Side-chain swaps in a minibinder against methylated-DNA--protein-cysteine methyltransferase

The target is methylated-DNA--protein-cysteine methyltransferase from Hyphomicrobiales.

Target sequence: MNGHHIFETEFGFCGAGWSDAGLTHFVLPMPHPGGATERLAKHMPASAARMPTGAINDLIAAATRYFAGNREDFSHYPVDLSGQSPFHTSLYLTMRELAYGETTTYGMLCAKVGHPTATRETGVAMGRNPMPLIIPCHRVLAAGGRIGGFSAHGGLDTKRRMLALENARSPNPISDQASFSF

Starting binder: DEFERLIRKMLEALGYDVDPDRFIAFFYELLRENGIDPDDFVRRARAASEEAFRRFIEDFIMEFFSFLQEQNQ

This is the structural model for those sequences.
């Protein structure tokens, strides 16, 4: 029974979507609740607005506290990745091992998953992340010293705000490739 | 433009299906936002080993693909 719920945080309105097996979608804060609703409806057209219970309710409470500046661990909440390819599933589960305030690079993540040459598919998986925050794509950065530590897309960048909230440190460069840096 | 030539050459060598004009614009904006002079970037890239520069660019290709997917949401 697929459900969804919109909730307010200090950063704006988030959305959570779930199946009987666990969380399937999460919408990072938006300025208005209608935006979060539209995002969930696009990805979950058959879901109904429902009051969250159990682990989903606990996750929503934890997300609310996280955006208020508290340290929270999302690695143990149930997620439903049954709609994801084996590669995306492996990548997302590996990313969930990144703790609050920790970061890694794309290259280090690829190597850890055992697919060091899957550049395009890794980028695609990051952009298609169905549950940002719970699958912490904001903690995966490009390497490269001054320009590598954070995403540099510009504009309103929730990823940058989340890293600042966590007081996250830049990832260490891959040691044997004393990275090209500035 | 040496910056553009350098990036195009690397993209061709890597062989990814990447629109070079769009990637170059993306990467140039990254340099600008961080106050990095493109001429200085080229000089340092030419001094680095080819493997180190390649791995550096591959990370940003992954970030670029992520960016493109987010734009398509």
């Amino acid at each position: 029974m697929n459900g969804h719920h919109i909730f307010e945080t200090e950063f704006g309105f988030c959305g959570a979507g779930w199946s009987d097996a666990g969380l399937t979608h999460f919408v990072l804060p938006m300025p208005h609740p209608g935006g979060a609703t539209e995002r969930l409806a696009k990805h979950m057209p058959a879901s109904a607005a429902r009051m969250p219970t159990g682990a989903i309710n606990d996750l929503i409470a934890a997300a609310t506290r996280y955006f208020a500046g508290n340290r929270e661990d999302f690695s143990h909440y149930p997620v439903d990745l049954s709609g994801q390819s084996p590669f995306h599933t492996s990548l997302y589960l590996t990313m969930r091992e990144l703790a609050y305030g920790e970061t890694t690079t794309y290259g280090m993540l690829c190597a850890k998953v055992g697919h060091p040459t899957a550049t395009r598919e890794t980028g695609v998986a990051m952009g298609r992340n169905p549950m940002p925050l719970i699958i912490p794509c904001h903690r995966v950065l490009a390497a490269g010293g001054r320009i590598g530590g954070f995403s540099a897309h510009g504009g309103l960048d929730t990823k940058r705000r989340m890293l600042a909230l966590e007081n996250a440190r830049s990832p260490n460069p891959i040691s044997d490739q004393a990275s090209f840096s500035f | 433009d040496e910056f553009e030539r350098l990036i195009r050459k690397m993209l061709e060598a890597l062989g990814y299906d990447v629109d070079p004009d769009r990637f170059i614009a993306f990467f140039y904006e990254l340099l600008r936002e961080n106050g990095i002079d493109p001429d200085d970037f080229v000089r340092r890239a030419r001094a680095a080993s080819e493997e180190a520069f390649r791995r550096f660019i591959e990370d940003f290709i992954m970030e670029f693909f992520s960016f493109l997917q987010e734009q398509n949401q």

Every structure and binding effect described here is a computational prediction, not a measurement.

Scoring Met62Ser with Phe65Tyr, both in the binder's fourth helix, suggests much better binding. Met62 rests against the target's Tyr106, Cys110, Thr119 and Thr122, whereas the smaller Ser62 keeps Tyr106 and hydrogen-bonds to the Thr119 backbone. Tyr65, like the phenylalanine, lies on the target's Arg120 and Gly123. The new hydrogen bond may help, but neither swap is tested alone. This mutant becomes the parent, the best design so far, on which further swaps are made.

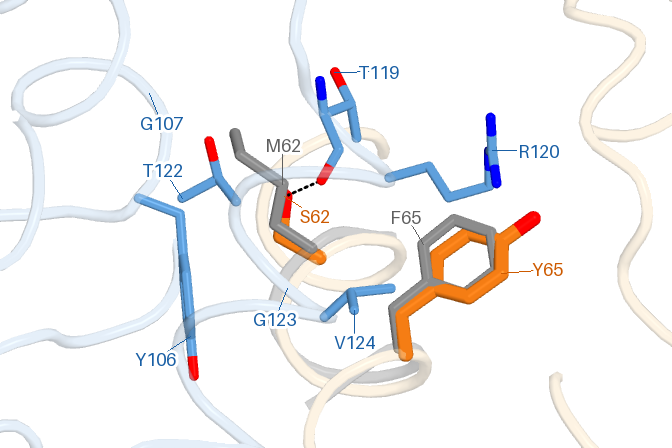
Met62Ser and Phe65Tyr near the target's Tyr106, Thr119, Arg120 and Gly123, with old side chains gray, new ones orange and target residues blue. Each close-up shows one of several predicted models, with close polar atoms joined by dashes; only those that persist from model to model count as bonds in the text.

The Phe26Ile, Phe41Leu mutant's affinity is estimated to be far below the parent's, and it cannot be placed reliably on the target. Phe26, in the second helix, has no consistent target contact, while Phe41, in the third, meets the target's C-terminal Phe180 and Phe182. Losing that aromatic packing or disturbing the binder's fold could be responsible.

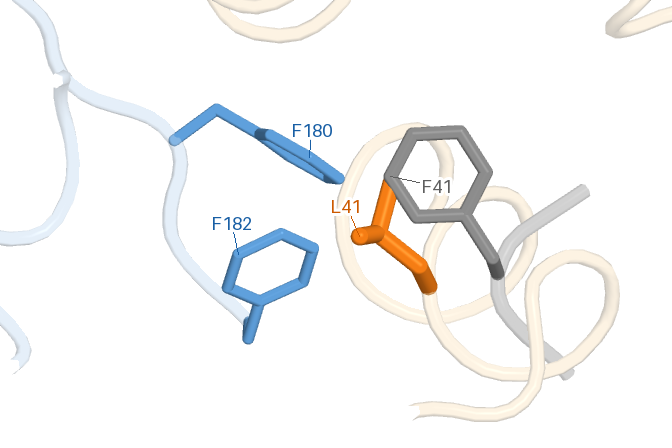
Phe41Leu, overlaid on the parent's pose, beside the target's Phe180 and Phe182.

For Tyr65Glu, the predicted verdict is worse binding. Glu65 still touches the target's Arg120 and Gly123 and gains a salt bridge to Arg120. However, the binder shifts, and its Tyr16 and Ile61 lose the target's Thr119, with Tyr16 moving onto Arg120. A charge pair apparently cannot replace a broad ring on this helical surface.

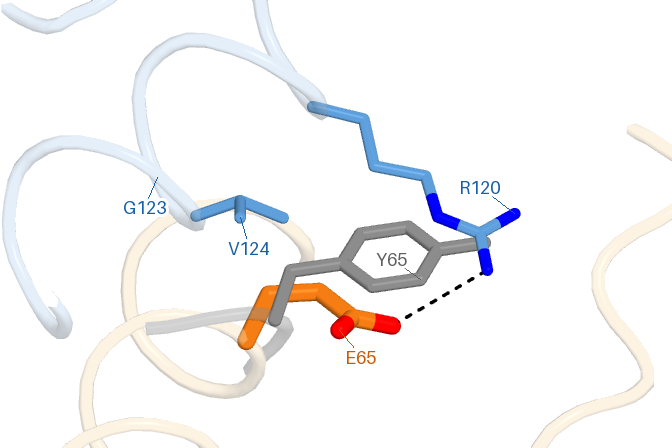
Tyr65Glu with the target's Arg120, Gly123 and Val124.

Relative to the parent, Tyr65Lys greatly weakens the modelled association, leaving no dependable pose. Lysine removes the ring and would bring a positive charge near the target's Arg120. Since either charge fares worse than tyrosine, the position seems to favor an aromatic residue.

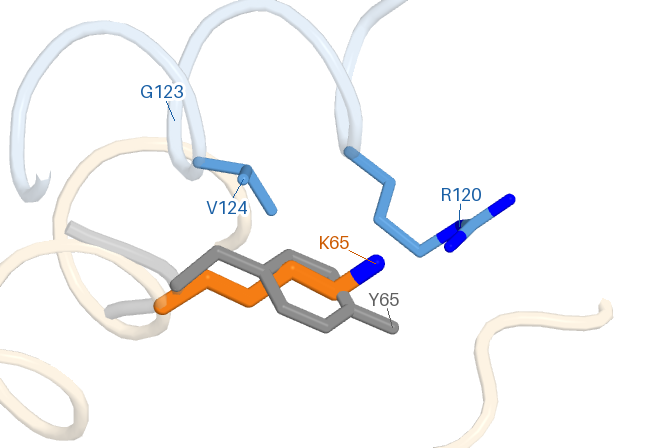
Tyr65Lys, overlaid on the parent's pose, near the target's Arg120, Gly123 and Val124.

With Phe41Tyr in place, predicted binding stays about level. Tyr41 keeps the target's Phe180 but loses Phe182. The pose shifts, taking the binder's Phe53 off Phe180 and bringing its Phe26, Glu33 and Phe67 against the target's Phe150. These changes may offset one another, and the parent keeps Phe41.

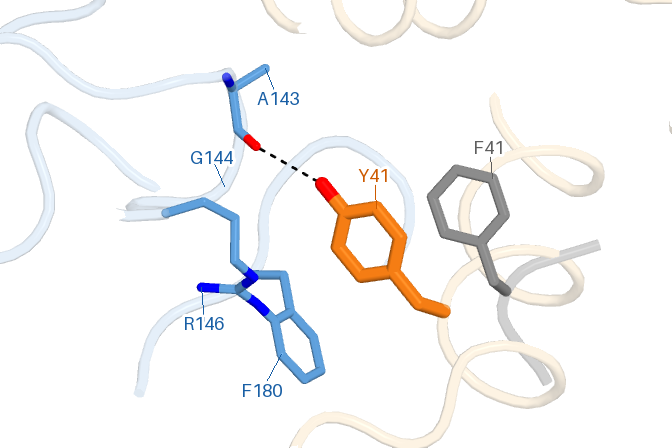
Phe41Tyr, with the parent overlaid on the new pose, near the target's Ala143, Gly144, Arg146 and Phe180.

Scoring Asp59Tyr suggests much poorer binding, and no reliable complex emerges. Asp59, in the fourth helix, hydrogen-bonds to the backbone of the target's Gly107 and Ala143 and sits against Ala142 and Ala143. A bulky ring probably cannot fit this close to the main chain or reproduce the carboxylate's bonds.

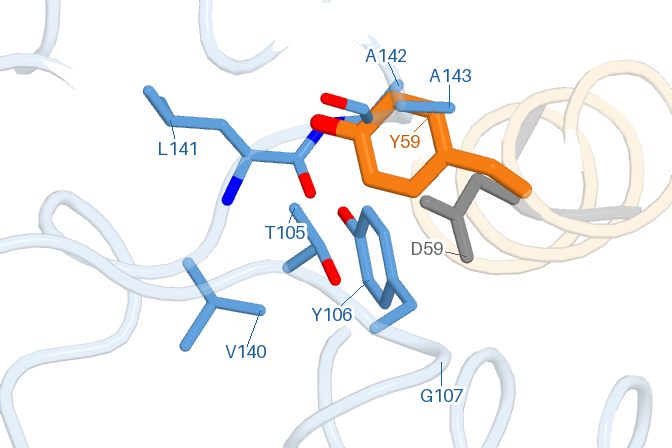
Asp59Tyr, overlaid on the parent's pose, near the target's Tyr106, Gly107, Ala142 and Ala143.

The Phe53Tyr mutant's affinity is estimated to be much lower than the parent's, and its placement is uncertain. Phe53, also in the fourth helix, contacts the target's Phe180. Tyrosine adds only a hydroxyl, which may lack room or a hydrogen-bond partner in these nonpolar surroundings.

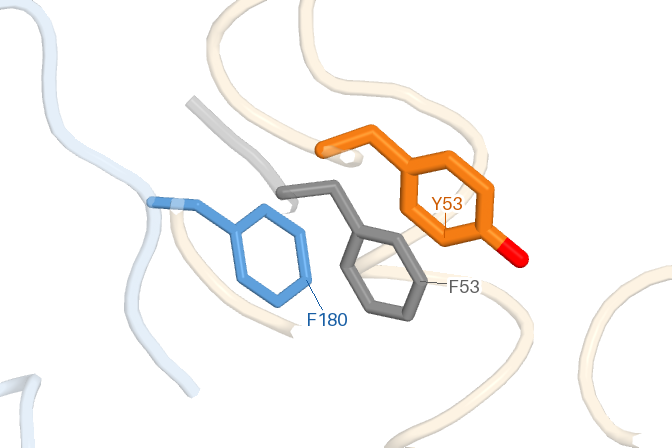
Phe53Tyr, overlaid on the parent's pose, beside the target's Phe180.

Ala45Val, in the third helix, receives a computed verdict of worsened binding. Both residues touch the target's Phe180, and elsewhere the binder's Glu63 loses the target's Ser151. The contacts give no clear cause, though branched valine may crowd the site and suits a helix less well than alanine.

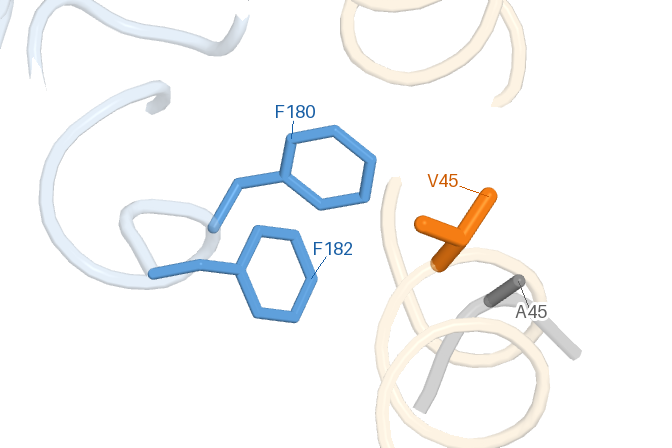
Ala45Val with the target's Phe180 and Phe182.

Relative to the parent, Glu63Lys with Gln69His sharply weakens the predicted association and yields no trustworthy pose. In the parent's fourth helix, Glu63 touches the target's Tyr106 and hydrogen-bonds to Ser151, while Gln69 lies along Val124 and Gly127 and hydrogen-bonds to Arg128. Either the charge reversal or the less flexible histidine could disrupt these interactions.

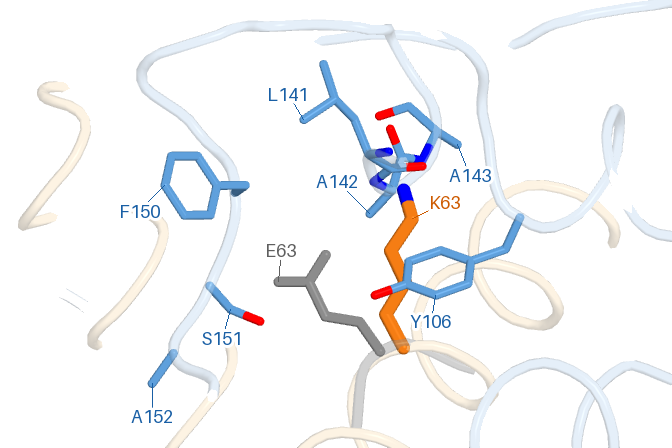
Glu63Lys, overlaid on the parent's pose, near the target's Tyr106, Ala142 and Ser151.

With Ala52Phe and Ser66His in the fourth helix, predicted binding falls steeply. Phe52 trades the target's Ser179 for Gln177 and Phe180. His66 keeps the backbone bond to the target's Gly123 and adds hydrogen bonds to Tyr106 and Lys159, but lacks serine's bond to the Gly127 backbone. The binder's Glu70 also leaves Gly127. Despite the added contacts, one or both larger side chains may prevent the helix from seating closely.

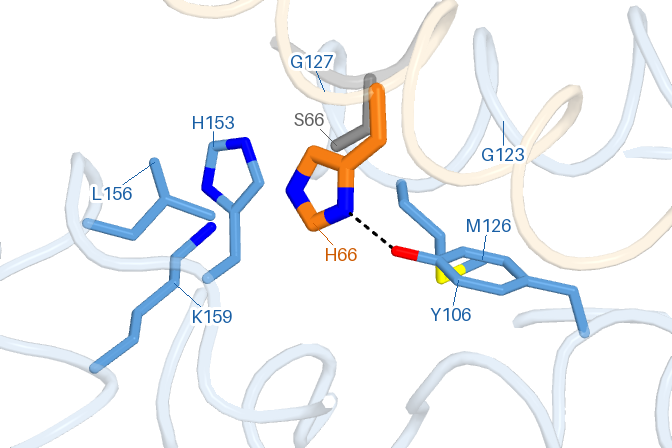
Ser66His with the target's Tyr106, Gly123, Met126, Gly127 and Lys159.

Scoring Glu63Tyr with Tyr65Arg suggests far poorer binding, with no credible placement. The mutant gives up the carboxylate that bonds to the target's Ser151 and the ring lying on Arg120 and Gly123. Repulsion between Arg65 and the target's Arg120 would fit the lysine result, although Tyr63 may also contribute.

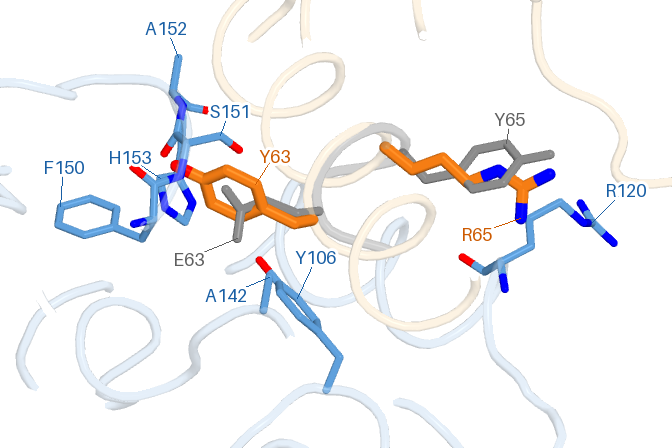
Glu63Tyr and Tyr65Arg, overlaid on the parent's pose, near the target's Tyr106, Arg120 and Ser151.

The Leu31Val, Arg44Met mutant's affinity is estimated to be below the parent's. In the second helix, Leu31 has no persistent target contact and Val31 only grazes the target's Ile147. In the third, Met44 reaches the target's Phe180 as well as Phe182, which Arg44 already touches, but the binder's Phe41 loses Phe180. Methionine may be displacing a useful ring, or valine may loosen the fold.

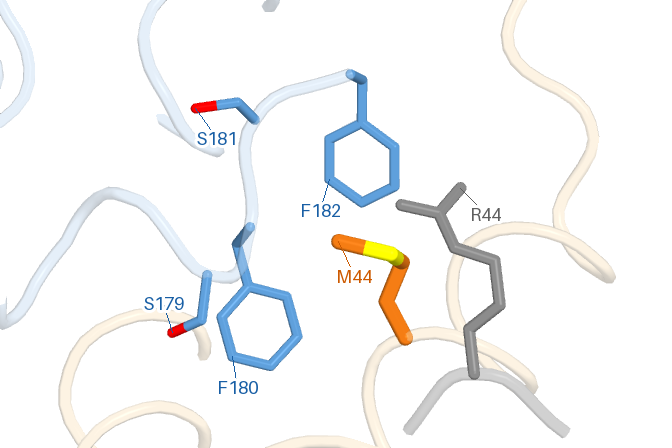
Arg44Met with the target's Ser179, Phe180 and Phe182.

For Phe27Leu with Asp59Glu, the modelled verdict is worse binding. Position 27, in the second helix, stays clear of the target. Glu59 preserves aspartate's bonds to the target's Gly107 and Ala143 backbone and adds one to the Tyr106 backbone. These contacts do not explain the decline, which could reflect strain in the longer side chain or the loss of Phe27 from the binder's own packing.

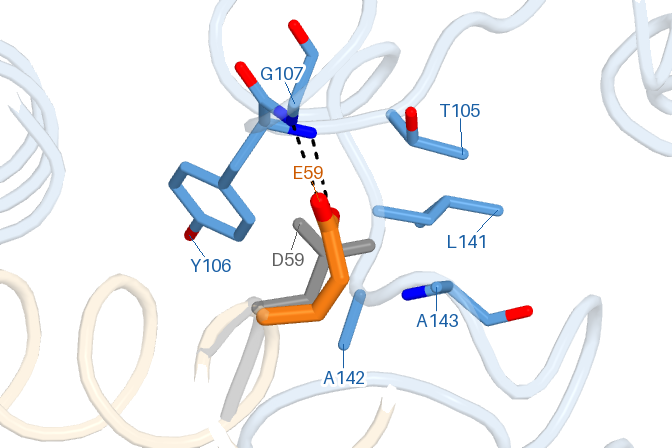
Asp59Glu with the target's Tyr106, Gly107, Ala142 and Ala143.

Relative to the parent, Gln69Glu strengthens the predicted association. Glutamate keeps glutamine's contacts with the target's Val124, Gly127 and Arg128, and the hydrogen bond to Arg128 becomes a salt bridge. Adding a complementary charge without changing shape probably explains the gain, which comes even though the binder's Glu63 leaves the target's Ser151. This mutant is the new parent.

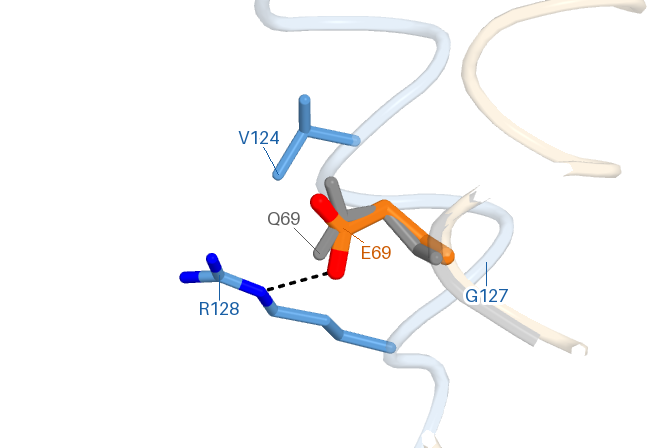
Gln69Glu with the target's Val124, Gly127 and Arg128.

With Asn34Glu and Ile36Val in place, predicted binding rises. Asn34, in the second helix, has no regular target partner, whereas Glu34 reaches the target's Arg146 and Phe182. In the adjoining loop, Val36 contacts Phe182 where Ile36 met Ile147 and Phe180, and the binder's Leu30 also gains Phe182. Better enclosure of that ring and an acid near Arg146 may both help, though the swaps cannot be separated. Both are carried forward.

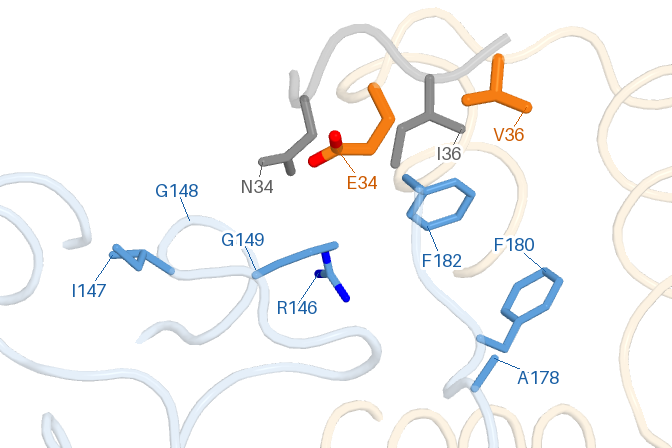
Asn34Glu and Ile36Val near the target's Arg146, Ile147, Phe180 and Phe182.

Scoring Tyr16Gln with Phe67Trp suggests essentially unchanged binding. Tyr16, in a loop, rests on and hydrogen-bonds to the target's Thr119, which Gln16 only brushes. Trp67, in the fourth helix, reaches the target's Phe150 and Ala152 where Phe67 has no stable contact, but the binder's Glu70 loses its bonds to Ala152 and His153. Gains and losses may cancel, and the parent stands.

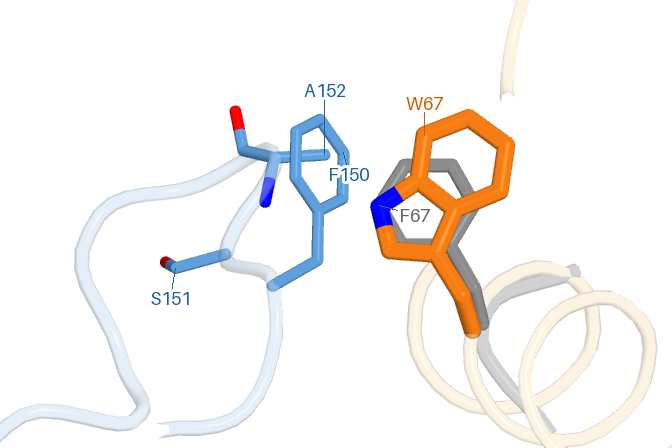
Phe67Trp with the target's Phe150, Ser151 and Ala152.

The Ala52Lys, Glu70Leu mutant's affinity is estimated to be lower than the parent's. Lys52 touches the target's Phe182 instead of Ser179, and the binder's Leu30 and Glu34 lose Phe182. Leu70, late in the fourth helix, keeps the target's Gly127 but lacks Glu70's contact with Ser151 and hydrogen bonds to Ala152 and His153. Either the rearranged packing or the lost bonds could account for the drop.

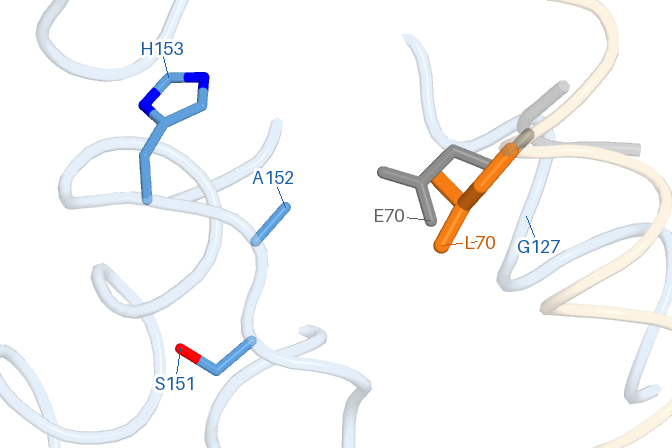
Glu70Leu with the target's Gly127, Ser151, Ala152 and His153.

The best design overall carries Asn34Glu, Ile36Val, Met62Ser, Phe65Tyr and Gln69Glu. It is predicted to bind far better than the starting binder, and its interface is modelled with confidence.

Final binder: DEFERLIRKMLEALGYDVDPDRFIAFFYELLREEGVDPDDFVRRARAASEEAFRRFIEDFISEFYSFLEEQNQ

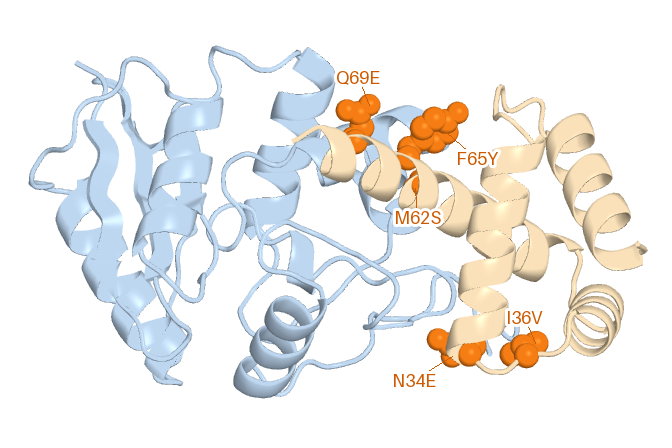
The final complex, with the target pale blue, the binder pale orange and side chains that differ from the start as orange spheres.

Against this target, the predictions favor a fourth helix that lies close to the target's surface from Thr119 to Arg128. The binder's small Ser62 and Ser66 bond to the target backbone, and an aromatic residue at 65 covers Arg120 and Gly123. Acids suit several other binder positions: Asp59 bonds to the Gly107 backbone, Glu63 and Glu69 form salt bridges with Arg146 and Arg128, Glu34 lies against Arg146, and Glu70 engages the loop at Ala152 and His153. The target's Phe180 and Phe182 call for a largely nonpolar pocket, built from the binder's Phe41, Phe53 and Phe56 with Leu30, Leu31 and Val36.

The predictions disfavor either charge at binder position 65, tyrosine at 53 or 59, and valine at 45, while tolerating tyrosine at 41. Paired swaps argue less firmly against enlarging 52 or 66, removing the acid at 63 or 70, or replacing Phe26 or Phe27. Extra contacts alone do not ensure better predicted binding, and the clearest single gain comes from adding a matching charge to a side chain that already fits.